Researcher: The target is a PDZ domain-containing protein from Ideonella sakaiensis, possibly just one domain of it, and the binder is a nanobody.

Target sequence: MGVDTGLLVAQASGPAAAAGISQGDVLLSINGAPAGNIDEVRAAVAKADKTVAVLIWRDGNKIFVPVRLG

Starting nanobody: QVQLVESGGGLVQAGGSLRLSCAASGNISNIHVVGWYRQTPGSQRELVATIRGRNGNLAGNTNYVDSVKGRFTISGDNAKNTVYLQMSSLKPEDTAVYYCNLLDKLSGTNVIKSYWGQGTQVTVSS

In silico complex, binder last:
Amino acid sequence: MGVDTGLLVAQASGPAAAAGISQGDVLLSINGAPAGNIDEVRAAVAKADKTVAVLIWRDGNKIFVPVRLG
Amino acid sequence: QVQLVESGGGLVQAGGSLRLSCAASGNISNIHVVGWYRQTPGSQRELVATIRGRNGNLAGNTNYVDSVKGRFTISGDNAKNTVYLQMSSLKPEDTAVYYCNLLDKLSGTNVIKSYWGQGTQVTVSS
């Protein structure tokens, strides 16, 4: 099987923290788009309206977290 | 490139014990988490246990799925880049292919790369 790529959450604040995302989580995708680097994250957030579906990896599990931007 | 090789599987009677090994090799930067998962035919892989990296060592927090708590122990040997799963009091429902997963944090970045081994079969007979 191939290699999955993600982005380690070093600190969580604002909408992400309010949604329950915390330090140590690994960000995998935003609205189904890969989130393997900061530029991809920024691009996905820029396209979004009020809410994004964030997929994270936490304690061995993949978890969808709805994050309200506005 | 990181390669994971699982070993230690086999056939064992219920109540018996096995020790699985996951040997990691290649260009490992900083291990974030290593986990053991298992899969039966027709099902998704399910979590068994994880161990976090801490200060360059496999000595951080461990986590277990309820069905194996008290029977399985995950541990690491940093000198060998190897993670173990000690399986005791084995039950037929523990029969599965066991996979190792390693999350490596690339140096100088927050990028995580995830790697999987090819699996080792554990069969527990009644």
């Amino acid at each position: 099987m191939g290699v999955d790529t993600g982005l380690l959450v070093a600190q969580a604040s604002g909408p992400a923290a309010a949604a329950g995302i915390s330090q140590g989580d690994v960000l995998l995708s935003i609205n189904g788009a890969p989130a393997g680097n900061i530029d991809e994250v920024r691009a996905a957030v820029a396209k979004a309206d009020k809410t994004v579906a964030v997929l994270i990896w936490r304690d061995g599990n993949k978890i969808f977290v709805p994050v309200r931007l506005g | 490139q990181v390669q994971l090789v699982e070993s230690g599987g086999g056939l064992v009677q219920a109540g018996g014990s096995l020790r699985l090994s996951c040997a990691a090799s290649g260009n490992i930067s900083n291990i974030h988490v290593v986990g053991w998962y298992r899969q039966t035919p027709g099902s998704q892989r399910e979590l068994v246990a994880t161990i976090r990296g801490r200060n360059g060592n496999l000595a951080g927090n461990t986590n277990y799925v309820d069905s194996v708590k008290g029977r399985f122990t995950i541990s690491g040997d940093n000198a060998k880049n190897t993670v173990y799963l000690q399986m005791s009091s084995l039950k037929p429902e523990d029969t599965a292919v066991y996979y190792c997963n390693l999350l490596d944090k690339l140096s100088g970045t927050n990028v995580i790369k995830s790697y999987w081994g090819q699996g080792t079969q554990v069969t527990v007979s009644s």

Where is the site?

Modeller: It spans the target's strand from Val3 to Leu8, a hydrophobic patch around Val26 and Trp57, and a loop holding Asp59 and Gly60. The nanobody's CDR3 runs along that strand, with residues 110, 112 and 114 making backbone hydrogen bonds to Leu8, Gly6 and Asp4. Numbering is sequential along each chain, with no antibody scheme. All structures and binding changes here come from a prediction model's assessment of each interface, and none is measured.

Researcher: Call the best design so far the incumbent. What does the mutant T50K+R52L+I112M do?

Modeller: It is predicted to be tolerated, with no real gain, so the starting design stays. In CDR2, Leu52 gives up the salt bridge from Arg52 to the target's Asp59, but Lys50 forms one instead, which may compensate. In CDR3, Met112 keeps isoleucine's backbone bond and its packing on Leu8 and Val26, though no longer packing on Gly6.

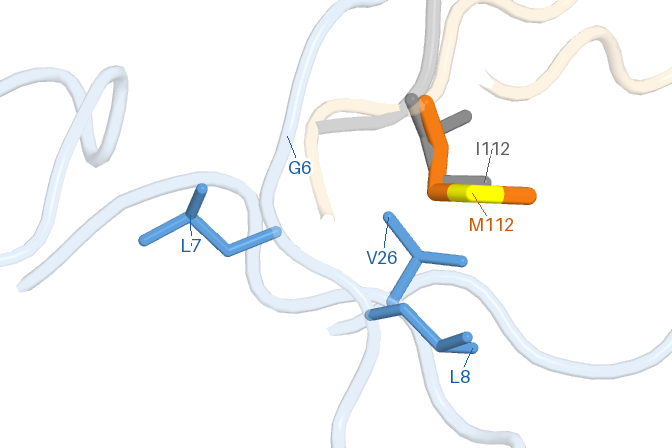
I112M beside target Gly6, Leu7, Leu8 and Val26, with the old side chain gray, the new one orange and target residues blue. Here and below, any dashes link polar atoms that lie close in one sampled model; only those that persist from model to model count as bonds in the text.

Researcher: What about I112N alone?

Modeller: Predicted affinity decreases sharply. Ile112 lies against the target's Gly6, Leu8 and Val26, whereas the asparagine mutant cannot be placed reliably. A polar amide is probably a poor partner for that greasy surface.

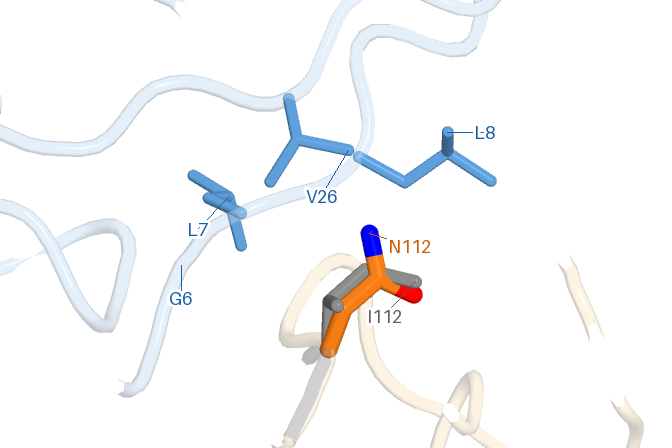
I112N laid onto the earlier design's pose, near target Gly6, Leu7, Leu8 and Val26.

Researcher: And L103F, also in CDR3?

Modeller: The modelled interface improves, and this mutant becomes the incumbent. Leu103 rests against the target's Trp57, while phenylalanine reaches Val26 as well. The broader ring seems to cover more of the hydrophobic patch.

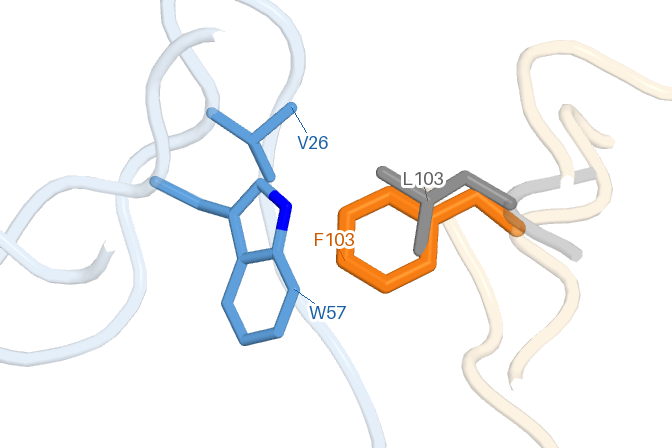
L103F with target Val26 and Trp57.

Researcher: With Phe103 in place, how does I112T fare?

Modeller: It is predicted to be very damaging. Thr112 keeps the backbone bond to the target's Gly6, adds a side-chain bond to that backbone, and still touches Leu8 and Val26. The nanobody's Lys113 does come away from Thr5, but the contacts hardly explain so large a drop. Putting a hydroxyl among hydrophobic groups may cost more than its bond returns.

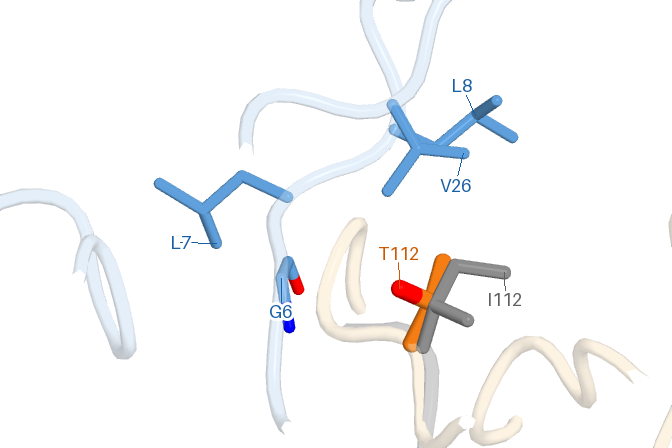
I112T with target Gly6, Leu7, Leu8 and Val26.

Researcher: What does I112Y give?

Modeller: A steep decrease in predicted affinity. Isoleucine's fit against the target's Leu8 and Val26 gives way to an uncertain binding mode. Tyrosine's rigid ring may be too bulky for a spot so close to the paired backbones.

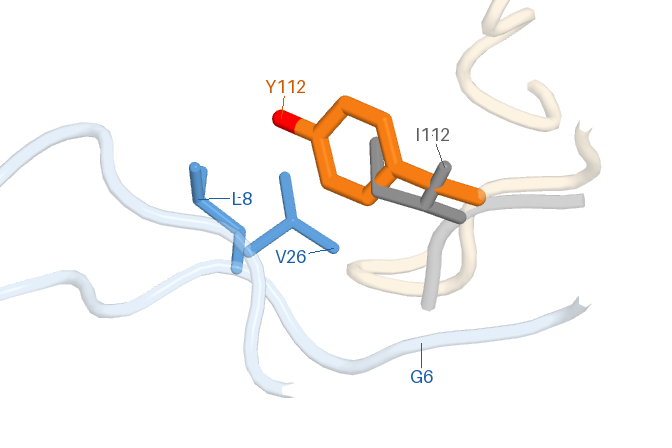
I112Y with target Gly6, Leu8 and Val26.

Researcher: How about G108Y+N110G+I112L?

Modeller: The modelled interface deteriorates badly, leaving no dependable pose. In the incumbent's CDR3, Gly108 has no lasting contact, Asn110 sits on the target's Leu8, and Ile112 covers Leu8 and Val26. With these swaps made together, none can be singled out, so leucine itself remains unjudged.

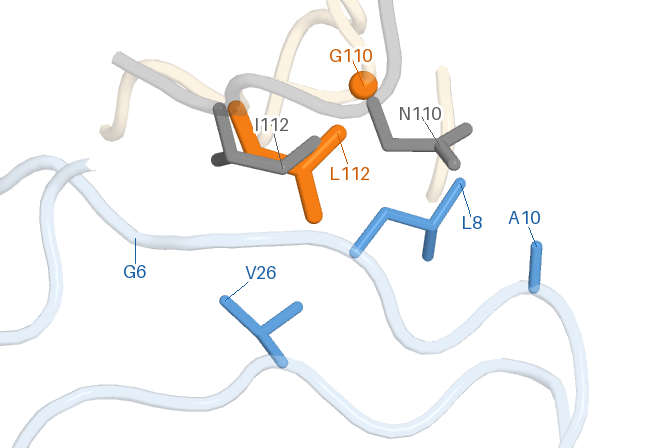
I112L and N110G with target Gly6, Leu8, Ala10 and Val26.

Researcher: What happens with I112V?

Modeller: Predicted affinity decreases, though less than with threonine. Val112 keeps the backbone bond and lies against the target's Gly6 and Val26, but loses Leu8, and the neighbouring Lys113 leaves Thr5. Valine has suitable chemistry but appears to be a carbon short.

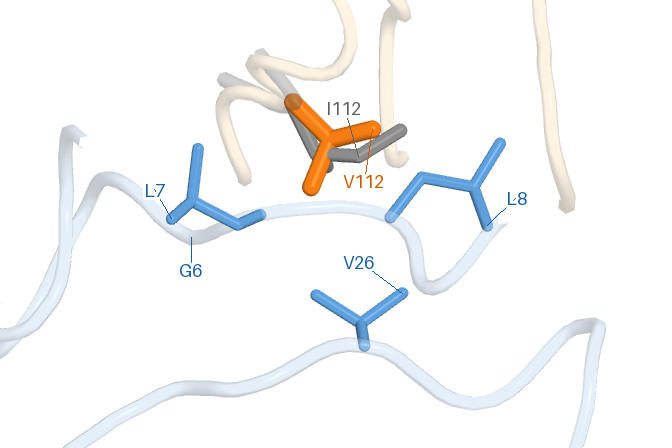
I112V with target Gly6, Leu7, Leu8 and Val26.

Researcher: And F103A?

Modeller: That swap is predicted to be severely damaging. Ala103 still touches the target's Trp57 but cannot reach Val26. Elsewhere, the nanobody's His32 loses Leu8, and Lys113 shifts from Thr5 to Val3. Removing the ring probably leaves a gap that loosens the surrounding fit.

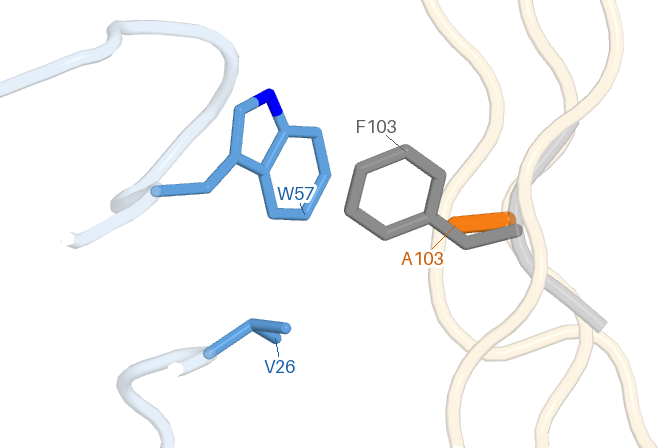
F103A with target Val26 and Trp57.

Researcher: What do the predictions say about I112H?

Modeller: The modelled interface deteriorates greatly. The mutant has no trustworthy placement, so new contacts cannot be read. Histidine is both polar and ring-shaped, and either trait could be awkward where isoleucine meets the target's Leu8 and Val26.

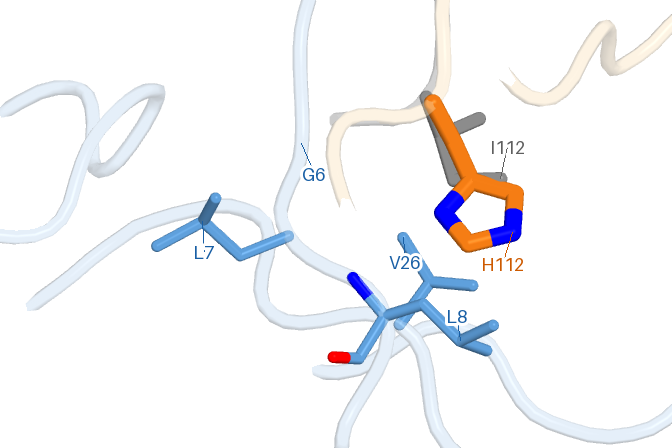
I112H laid onto the earlier design's pose, near target Gly6, Leu7, Leu8 and Val26.

Researcher: Take N110D, in the same loop.

Modeller: Predicted affinity decreases by a wide margin. Asp110 keeps the backbone hydrogen bond to the target's Leu8 but loses asparagine's packing against it. The side chains are nearly the same shape, so the likely problem is a negative charge beside a hydrophobic residue.

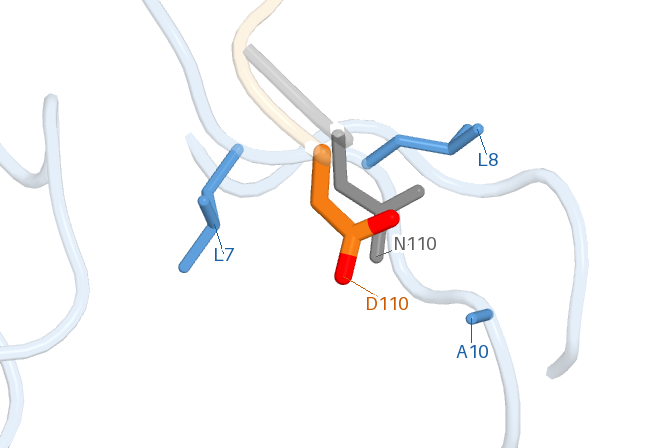
N110D with target Leu7, Leu8 and Ala10.

Researcher: What is the effect of V111S?

Modeller: It is predicted to be damaging. The nanobody's Val111 only grazes the target's Thr5, Gly6, Leu7 and Gly36. Serine hydrogen-bonds to the backbone of Gly36, and framework Tyr37 gains a bond to Trp57, but Lys113 loses its hold on Thr5. Serine favors a strand conformation less than valine does, which might outweigh the new bonds.

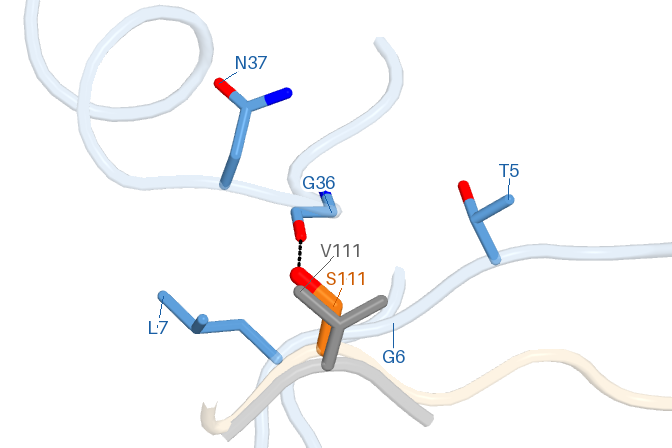
V111S with target Thr5, Gly6, Leu7, Gly36 and Asn37.

Researcher: How does F103I compare?

Modeller: The modelled interface deteriorates, though less than with alanine. Ile103 keeps the target's Trp57 and misses Val26. The nanobody's His32 gains contact with Gly24 and Ile112 with Thr5, while Tyr37 loses its bond to Gly60 and Lys113 leaves Thr5. Like leucine and alanine, isoleucine seems to lack the ring's reach.

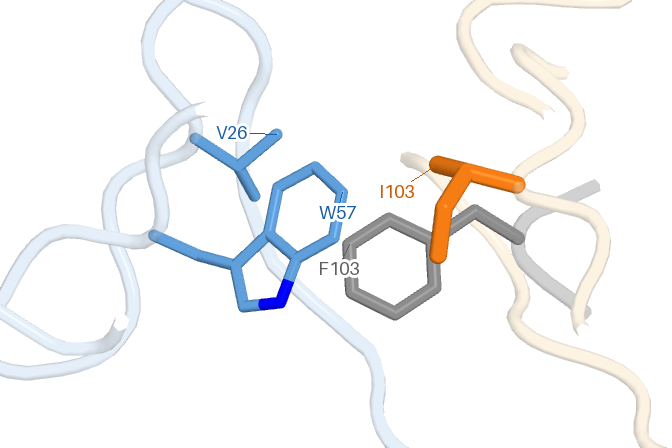
F103I with target Val26 and Trp57.

Researcher: What about N110G by itself?

Modeller: There is a large decrease in predicted affinity, and the pose becomes uncertain. Glycine has no side chain to lay against the target's Leu8, and its flexibility may unsettle the backbone pairing. This swap alone could account for the result of G108Y+N110G+I112L.

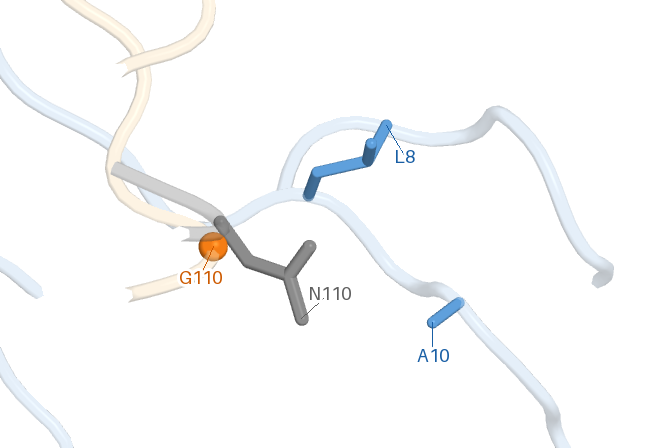
N110G with target Leu8 and Ala10.

Researcher: In CDR1, what does H32Y do?

Modeller: It is predicted to be advantageous, and Tyr32 joins Phe103 in the incumbent. Tyrosine keeps histidine's packing on the target's Leu8 and hydrogen-bonds to the backbone of Gly24. His32 makes such a bond in the starting design but not in the L103F mutant, so the longer side chain may span the distance more easily.

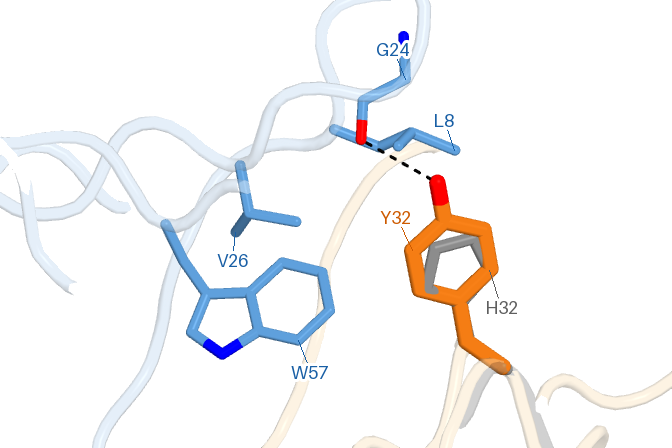
H32Y with target Leu8, Gly24, Val26 and Trp57.

Researcher: And R52Y+V111E+S114V on top of that?

Modeller: Predicted affinity increases, and all three swaps enter the incumbent. Tyr52 replaces the salt bridge to the target's Asp59 with a hydrogen bond and also leans on Trp57. Glu111 settles against the target's Asn37, where valine only brushes nearby residues. Val114 keeps serine's backbone bond and packing with Asp4, and may favor the strand shape. The nanobody's Tyr32 and Ile112 gain contact with Val26 and Gly6 respectively, while Lys113 loses its hydrogen bond to Thr5, so that bond looks dispensable. The credit cannot be divided among the swaps.

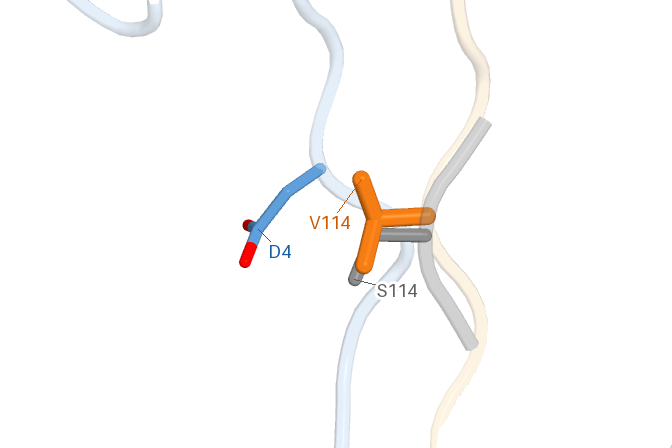
S114V with target Asp4.

Researcher: What does I112Q do in this background?

Modeller: It is predicted to be highly damaging, so the incumbent stands. Ile112 fits against the target's Gly6, Leu8 and Val26, but the glutamine mutant finds no reliable pose. Glutamine is about as long as methionine, which is tolerated alongside other swaps, so polarity is a likelier cause than length.

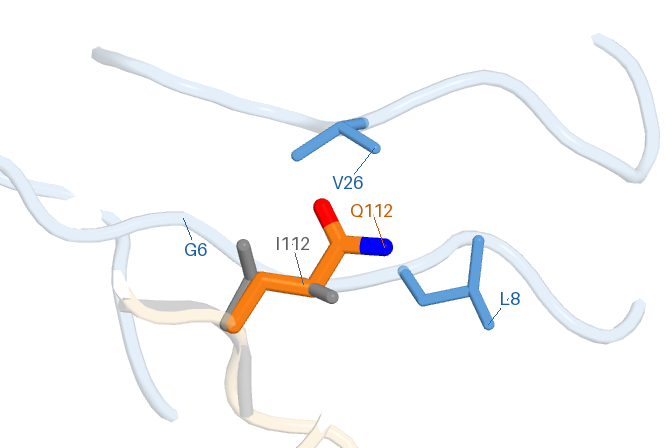
I112Q laid onto the earlier design's pose, near target Gly6, Leu8 and Val26.

Researcher: Which design is best overall?

Modeller: The one carrying H32Y+R52Y+L103F+V111E+S114V. Its interface is confidently modelled, and its predicted affinity is far above that of the start.

Final nanobody: QVQLVESGGGLVQAGGSLRLSCAASGNISNIYVVGWYRQTPGSQRELVATIYGRNGNLAGNTNYVDSVKGRFTISGDNAKNTVYLQMSSLKPEDTAVYYCNLFDKLSGTNEIKVYWGQGTQVTVSS

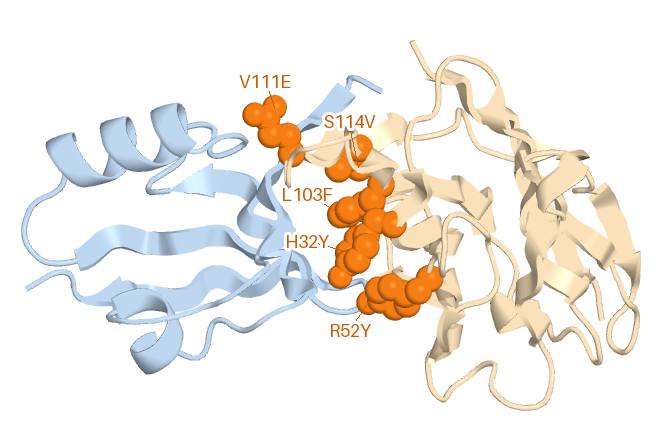
The final complex, with the target pale blue, the nanobody pale orange and the side chains that differ from the start as orange spheres.

Researcher: So what does this target want from a binder?

Modeller: The predictions favor a CDR3 that pairs with the target's Asp4, Gly6 and Leu8 through its backbone while side chains cover Leu8, Val26 and Trp57. Binder position 112 does best with a medium-sized hydrophobic residue, namely isoleucine, with methionine a possible alternative. Position 110 favors asparagine, packed against Leu8.

Around that strand, the predictions favor aromatic rings: phenylalanine at 103 to span Val26 and Trp57, and tyrosine at 32 to cover Leu8 and bond to Gly24. Tyr52, Glu111 and Val114 are supported only as a set, and every design with a dependable pose and a similar or better outcome keeps a partner for the target's Asp59.

The swaps to avoid are polar, aromatic or shorter residues at 112, glycine or aspartate at 110, smaller side chains at 103, and serine at 111. An extra hydrogen bond is no assurance of a better modelled interface here, especially when it costs hydrophobic character.